Student: The target is the damage-inducible protein DinB from Gammaproteobacteria: MQFAKAFQYKKWANRNLLDYGEQQFSKLPESDGTFFIRILNHTTVVDSLFISRILGEPEKYRGDNTVETPTLSALRDTMNLNDSWLVHYAESAS

The starting nanobody, numbered sequentially, is: EVQLVESGGGLVQPGGSLRLSCVGSGRTLKDYFMGWYRQAPGQEPEFLARIIPGVYITYADSVKGRFTISRDLAKSTVYLQMDYLKPEDTAVYYCNAISAYSPEQAWGQGTQVTVSS

Tutor: All the structures and binding outcomes we discuss come from computation, not measurement.

Student: Is swapping the binder's Arg50 to Asn, Gly54 to His and Thr58 to Asp, all in CDR2, harmful or helpful?

Tutor: Very harmful, the predictions suggest, and no reliable complex emerges. Arg50 forms a salt bridge with target Glu57, which neutral Asn cannot replace, while Gly54 and Thr58 only graze the target. The lost charge is a plausible cause, but three simultaneous swaps leave that open.

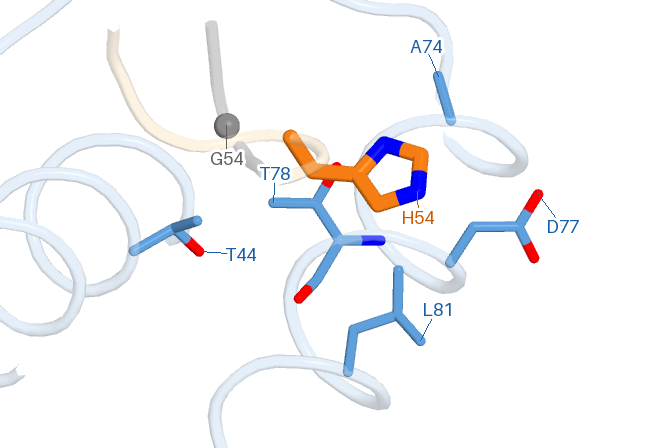
Gly54 to His laid onto the earlier pose near target Ala74 and Thr78, with the old residue gray, the new orange and the target blue. Here and below, any dashes link polar atoms that lie close in one sampled model; the text follows the consensus of the predictions, so the two can differ.

Student: Is the interaction likely to be reinforced by Phe33 to Leu in CDR1, with Gly54 to Val and Thr58 to Ser?

Tutor: No, likely undermined, and its placement becomes uncertain. Phe33 rests against target Ile51 and Trp85. Leu may cover that hydrophobic patch less well, though either CDR2 swap could also be responsible.

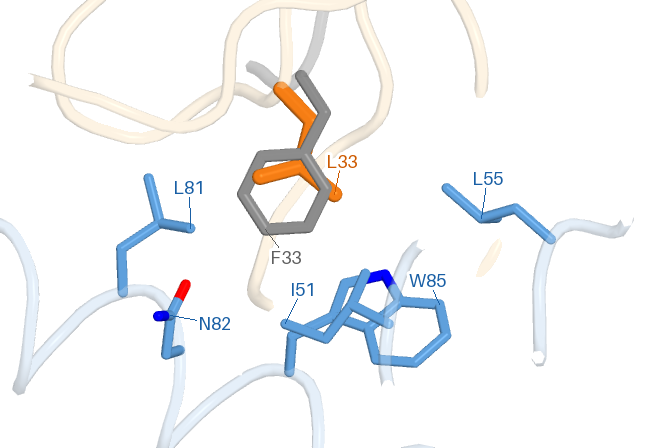
Phe33 to Leu, with target Ile51 and Trp85.

Student: How does a CDR3 variant with Ser99 to Tyr, Ala100 to Met and Ser102 to His compare with the working design?

Tutor: Its predicted affinity falls far short, with no dependable binding arrangement. Ala100 touches target Leu81 and makes a backbone-to-backbone hydrogen bond with Trp85, while both serines hardly reach the target. Three larger side chains may crowd this close approach.

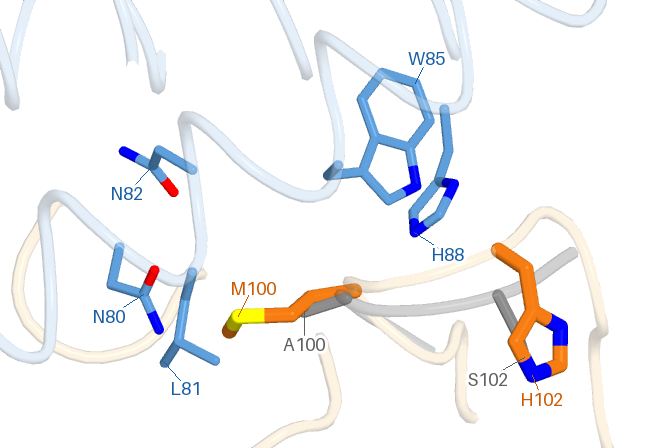
Ala100 to Met and Ser102 to His laid onto the earlier pose, near target Leu81, Trp85 and His88.

Student: Does Thr58 to Ile alone harm or help?

Tutor: It helps, by prediction, and joins the working design. Thr only brushes target Ser52, whereas Ile packs against Ser52 and Glu59, probably thanks to its larger nonpolar surface. Nearby, the binder's Ile57 gains a backbone hydrogen bond to target Arg62, although Tyr101 loses one to target His88.

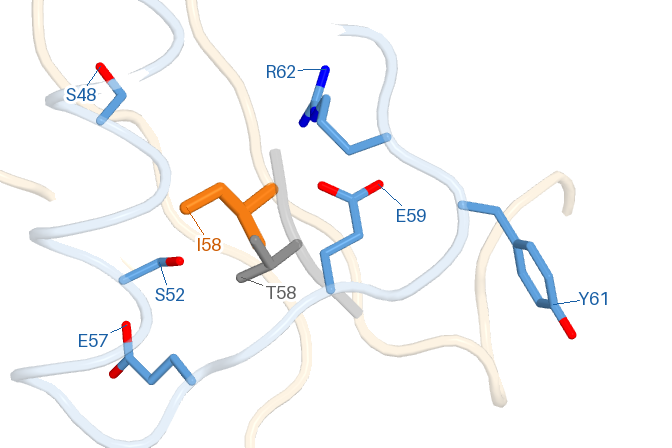
Thr58 to Ile, with target Ser52 and Glu59.

Student: Would Tyr56 to Gly, in CDR2, reinforce the interaction?

Tutor: No, it is likely to undermine it severely. The ring lies against Val45, Ser48 and Leu49 on a target helix. Gly leaves nothing to cover them, which may be why no convincing complex is found.

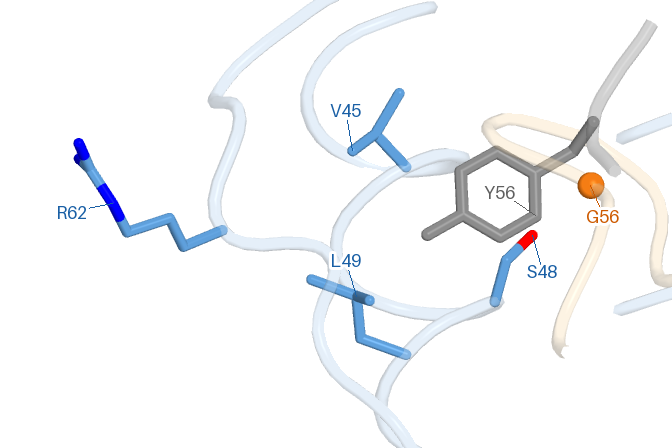
Tyr56 to Gly, with target Val45, Ser48 and Leu49.

Student: How does the affinity compare with Ile52 to Met, in the same loop?

Tutor: It is predicted to outperform the working design, so Met stays. Here Ile52 contacts only target Ser48, while the longer, flexible Met also reaches Ile51, a suitable hydrophobic partner. The binder's Gly54 also picks up a backbone hydrogen bond to target Thr78.

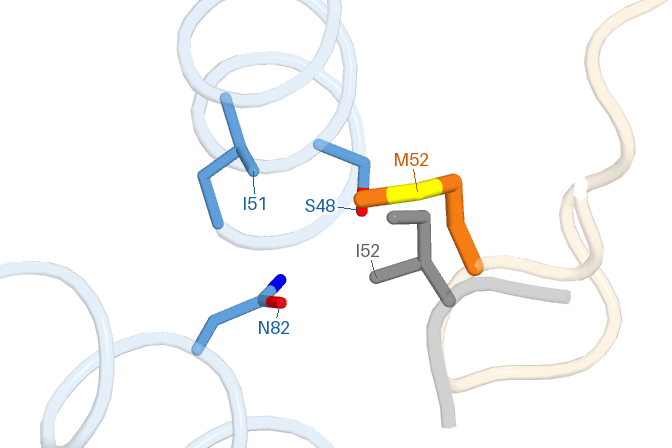
Ile52 to Met, with target Ser48 and Ile51.

Student: Is Ala100 to Phe harmful or helpful?

Tutor: Strongly harmful, in the model, with no trustworthy placement. This time the swap stands alone. Ala fits against target Leu81 with its backbone bonded to Trp85, and I infer that a bulky ring has no room there.

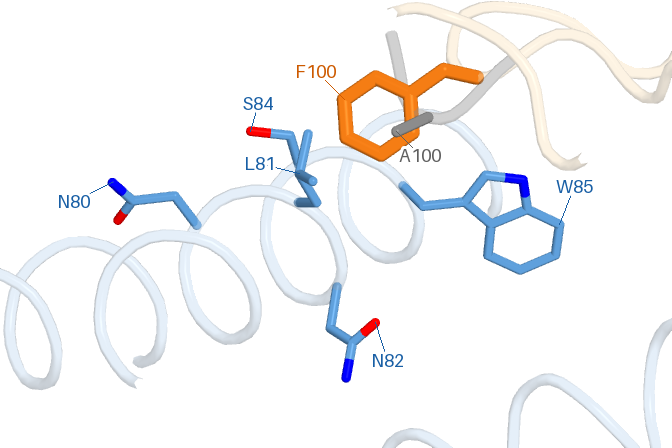
Ala100 to Phe, with target Leu81 and Trp85.

Student: Is Pro53 to Gly, in CDR2, likely to strengthen the interaction?

Tutor: Yes, likely strengthened, and it is carried forward. Pro packs against target Thr78, Leu81 and Asn82, whereas Gly scarcely meets Thr78 and Leu81. However, the binder's Val55 gains contact with target Pro70 and Thr78, including a backbone hydrogen bond to the latter. Removing the rigid ring may let the loop settle differently, outweighing losses such as Tyr59's backbone bond to target Glu59.

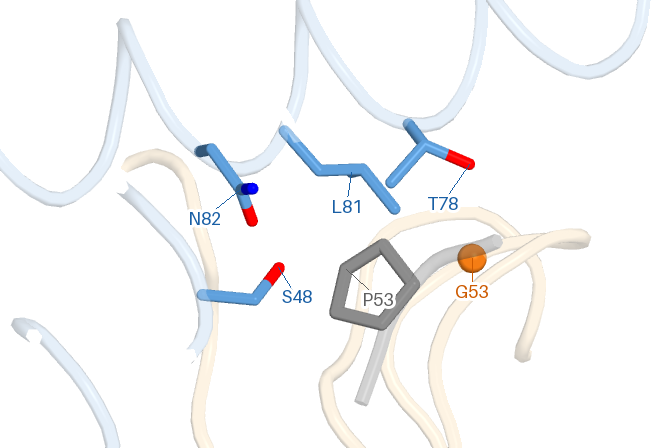
Pro53 to Gly, with target Thr78, Leu81 and Asn82.

Student: How does Tyr56 to Gly compare on this working design?

Tutor: It closely matches it in predicted affinity, and Tyr is retained. The ring's contacts with target Val45, Ser48, Leu49 and Arg62 vanish, but Gly56 makes a backbone hydrogen bond to Thr78. This swap was very damaging earlier, so perhaps Met52 and Gly53 make the loop less reliant on the ring.

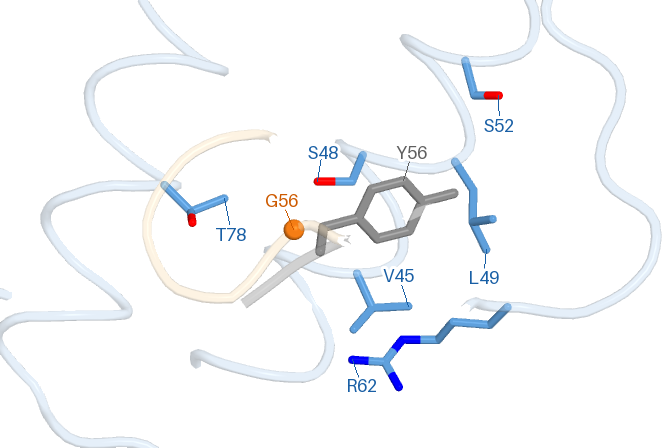
Tyr56 to Gly, with target Val45, Leu49, Arg62 and Thr78.

Student: Are Gly54 to Ser, Val55 to Gln and Ile58 to Ala harmful or helpful together?

Tutor: Helpful, apparently: predicted binding improves and all three are adopted. Ser54 keeps the backbone bond to target Thr78 and adds contact with Ala74. Gln55 gives up Val's packing on target Pro70 and Ala74, but its amide suits the polar Asn41 and Thr78, hydrogen bonding to both. Ala58 still touches target Glu59, though no longer Pro58, and the binder's Tyr59 regains its backbone bond. No single swap can claim the gain.

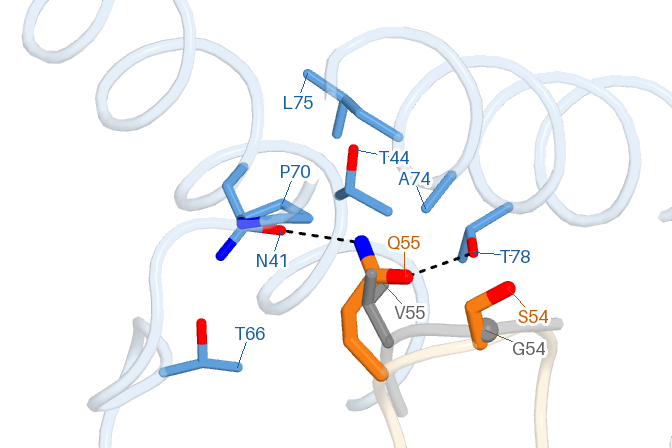
Val55 to Gln and Gly54 to Ser, with target Asn41, Ala74 and Thr78.

Student: Should we expect Arg50 to Trp to reinforce the interaction?

Tutor: No, expect it to be badly undermined, without a credible complex. Trp is bulky and uncharged, so it cannot keep the salt bridge to target Glu57. Either the lost charge or the new shape could be the trouble.

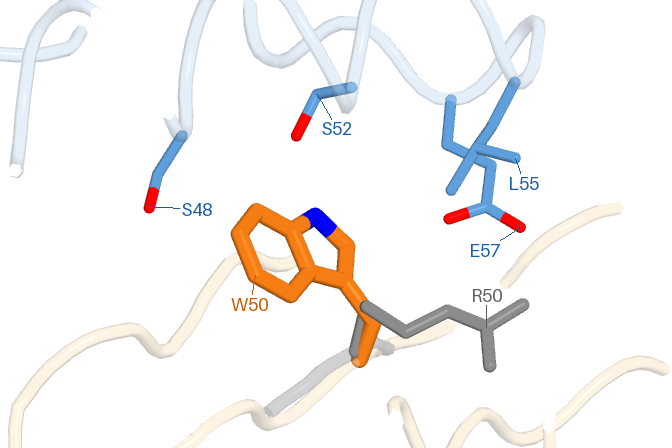
Arg50 to Trp laid onto the earlier pose, near target Leu55 and Glu57.

Student: Where does Tyr56 to Ile stand against the working design?

Tutor: About level in computed affinity, so Tyr remains. Ile keeps target Val45 and Ser48 and trades Leu49 and Arg62 for Thr44 and Thr78. The binder's Ser54 and Tyr59 lose their backbone bonds, so the new packing may simply offset the losses.

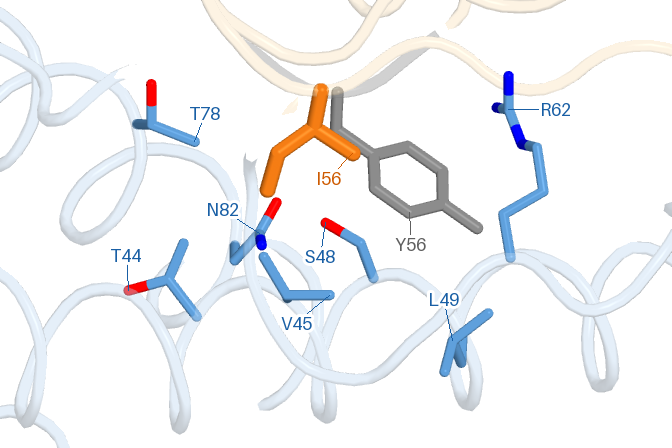
Tyr56 to Ile, with target Thr44, Val45, Ser48 and Thr78.

Student: Is Phe33 to Tyr harmful or helpful?

Tutor: Neither, the model suggests, and we keep Phe. Tyr preserves the packing against target Ile51, Leu81 and Trp85, and adds hydrogen bonds to Asn82 and the backbone of Leu81 and Asn82. A buried hydroxyl must give up its bonds to water, which may cancel the benefit.

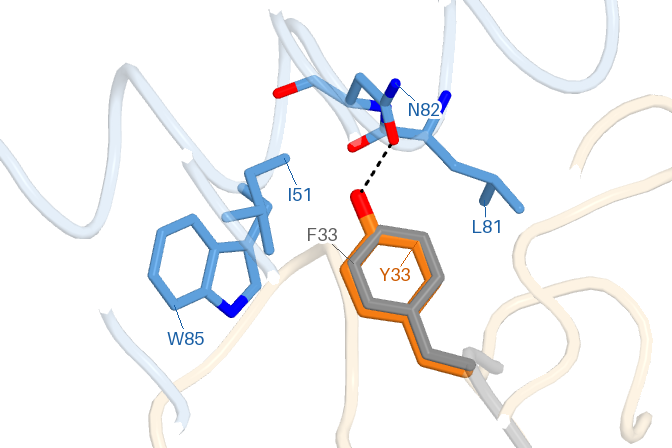
Phe33 to Tyr, with target Ile51, Leu81, Asn82 and Trp85.

Student: Are Arg50 to Lys, Gly53 to Asn and Ser99 to Leu likely to reinforce binding?

Tutor: No, likely to weaken it greatly, leaving its position unresolved. Lys stays positive but may not engage target Glu57 as Arg does. Gly53 and Ser99 make only glancing contact, and larger residues could crowd target Leu81 or Trp85. These possibilities cannot be separated.

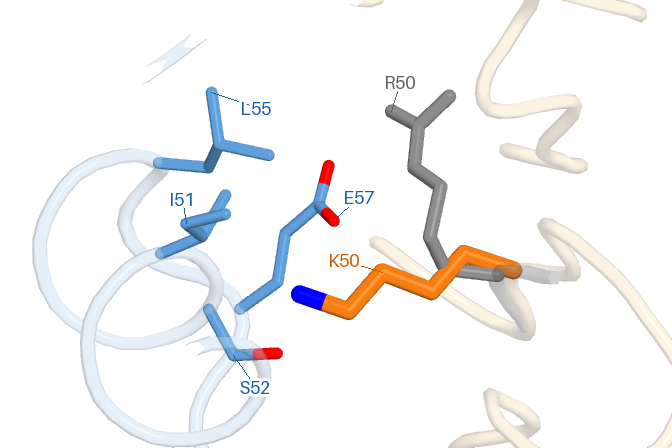
Arg50 to Lys laid onto the earlier pose, near target Glu57.

Student: How does the variant with Thr28 to Ile, Gln55 to Val and Ala100 to Pro compare?

Tutor: Its predicted affinity is a close match, and none of the swaps is kept. Position 28, in CDR1, has no lasting target contact either way. Val55 exchanges Gln's hydrogen bonds for packing against target Pro70 and Ala74 and a backbone bond to Thr78. Pro100 loses the backbone bond to target Trp85 but nestles against Leu81, Ser84 and Trp85, suggesting that compactness matters more here than that bond.

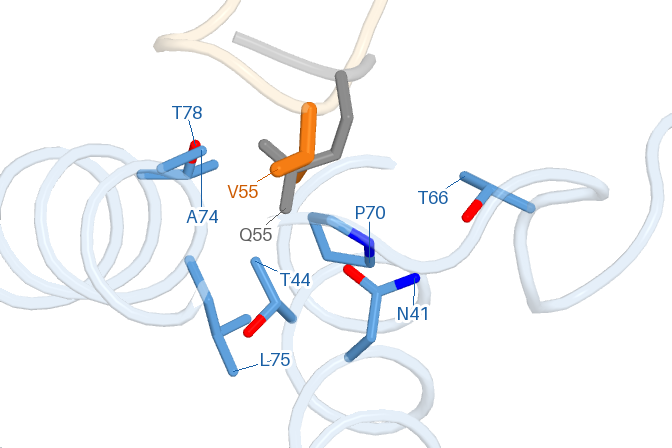
Gln55 to Val, with target Asn41, Pro70, Ala74 and Thr78.

Student: Does Met52 to Asn do harm or good?

Tutor: Great harm, by prediction. Met lies across target Ser48, Ile51 and Ser52, while the short, polar Asn manages only a backbone hydrogen bond to Thr78. The binder's Lys64 also loses its salt bridge to target Glu59. With Met favored over Ile too, this site seems to want nonpolar reach.

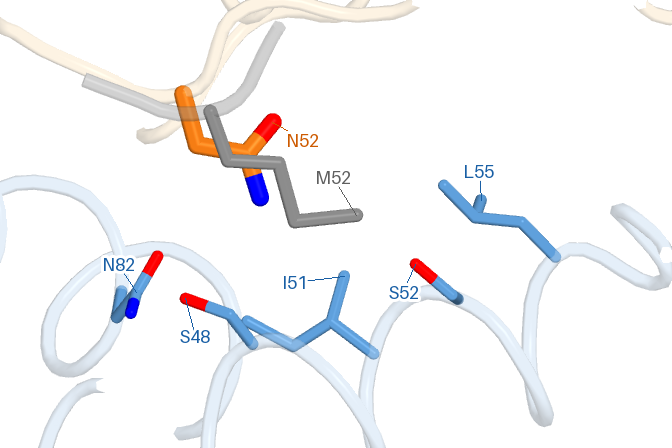
Met52 to Asn, with target Ser48, Ile51 and Ser52.

Student: Is the interaction likely to be reinforced by Asp31 to Phe, in CDR1?

Tutor: No, likely left as is, so Asp stays. Both residues only skim target Leu81, so the ring presumably finds little surface to bury.

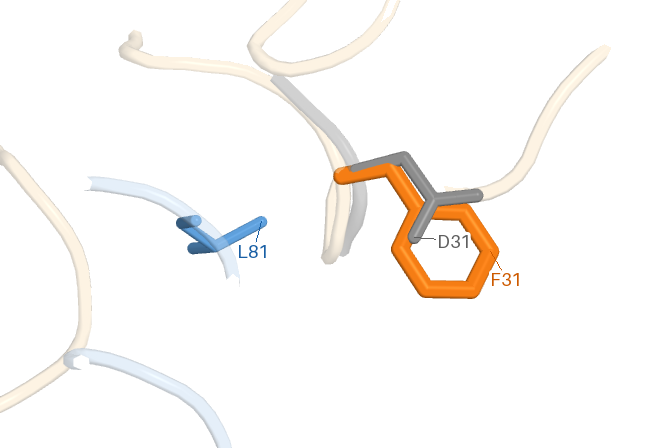
Asp31 to Phe, with target Leu81.

Student: How does Ile98 to Lys, in CDR3, compare in affinity?

Tutor: It is predicted to match the working design, which keeps Ile. Both touch target Leu55, probably because Lys's hydrocarbon stem can stand in for Ile. No salt bridge appears with nearby target Glu57.

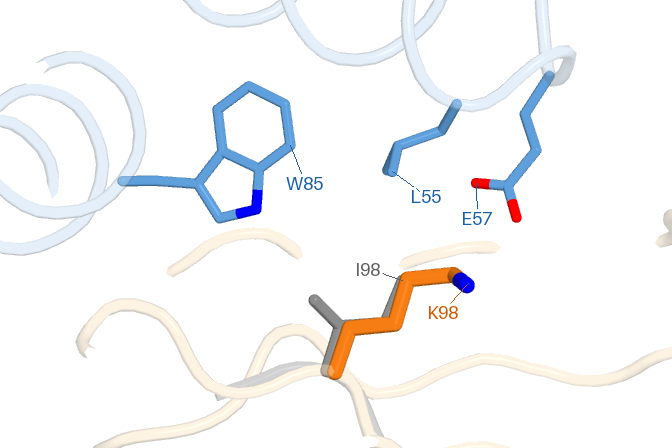
Ile98 to Lys, with target Leu55 and Glu57.

Student: Are Gly53 to Thr, Tyr56 to Leu and Tyr101 to Arg harmful or helpful?

Tutor: Very harmful, the prediction says, and the complex is no longer well defined. Thr53 adds bulk beside target Thr78 and Leu81, Leu56 removes the ring lying on target Val45 and Leu49, and Arg101 puts charge where CDR3's Tyr meets target Leu81 and Ser84. Since position 56 has tolerated Ile and, once, Gly, I suspect the other two, though neither is isolated.

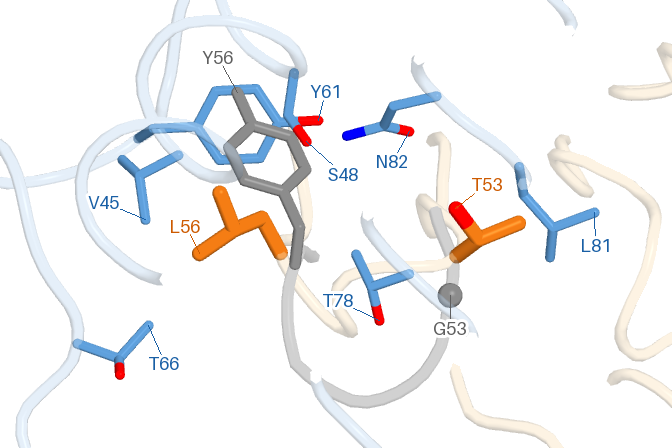
Tyr56 to Leu and Gly53 to Thr, with target Val45, Ser48, Thr78 and Leu81.

Student: Which design comes out best overall?

Tutor: The one carrying Met52, Gly53, Ser54, Gln55 and Ala58, all in CDR2. It is predicted to bind far better than the start, with a confidently modelled interface: EVQLVESGGGLVQPGGSLRLSCVGSGRTLKDYFMGWYRQAPGQEPEFLARIMGSQYIAYADSVKGRFTISRDLAKSTVYLQMDYLKPEDTAVYYCNAISAYSPEQAWGQGTQVTVSS

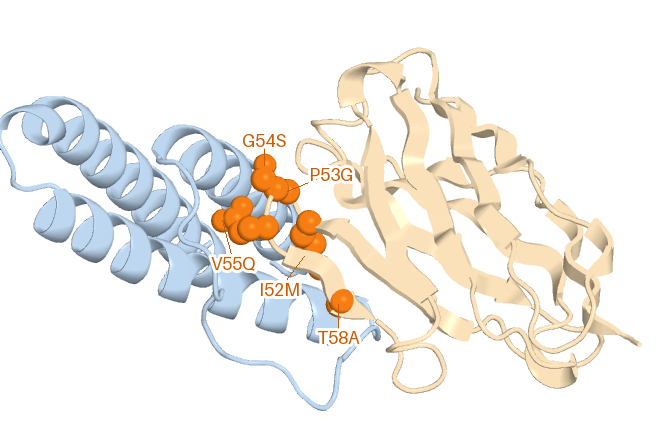
The whole final complex, target pale blue and binder pale orange, with side chains that differ from the start as orange spheres.

Student: What does this target want from a binder?

Tutor: The predictions favor nonpolar cover for its helices, with polar partners alongside. That means Phe or Tyr at binder position 33 against target Ile51, Leu81 and Trp85, and Met52 reaching target Ile51. In CDR3, they favor a compact residue at 100, with Tyr101 beside it on target Leu81 and Ser84.

The target's acidic loop is met by Arg50 and framework Tyr37 at Glu57, and by framework Lys64 at Glu59. CDR2 does best with Gly53 and with hydrogen bonds from positions 54 and 55 to target Thr78. Positions 31 and 98 tolerate the swaps tried, while the need for Tyr56 depends on its neighbors.

The predictions argue against a short polar residue at 52, a large ring at 100, and replacing Arg50, since every variant lacking it fares far worse.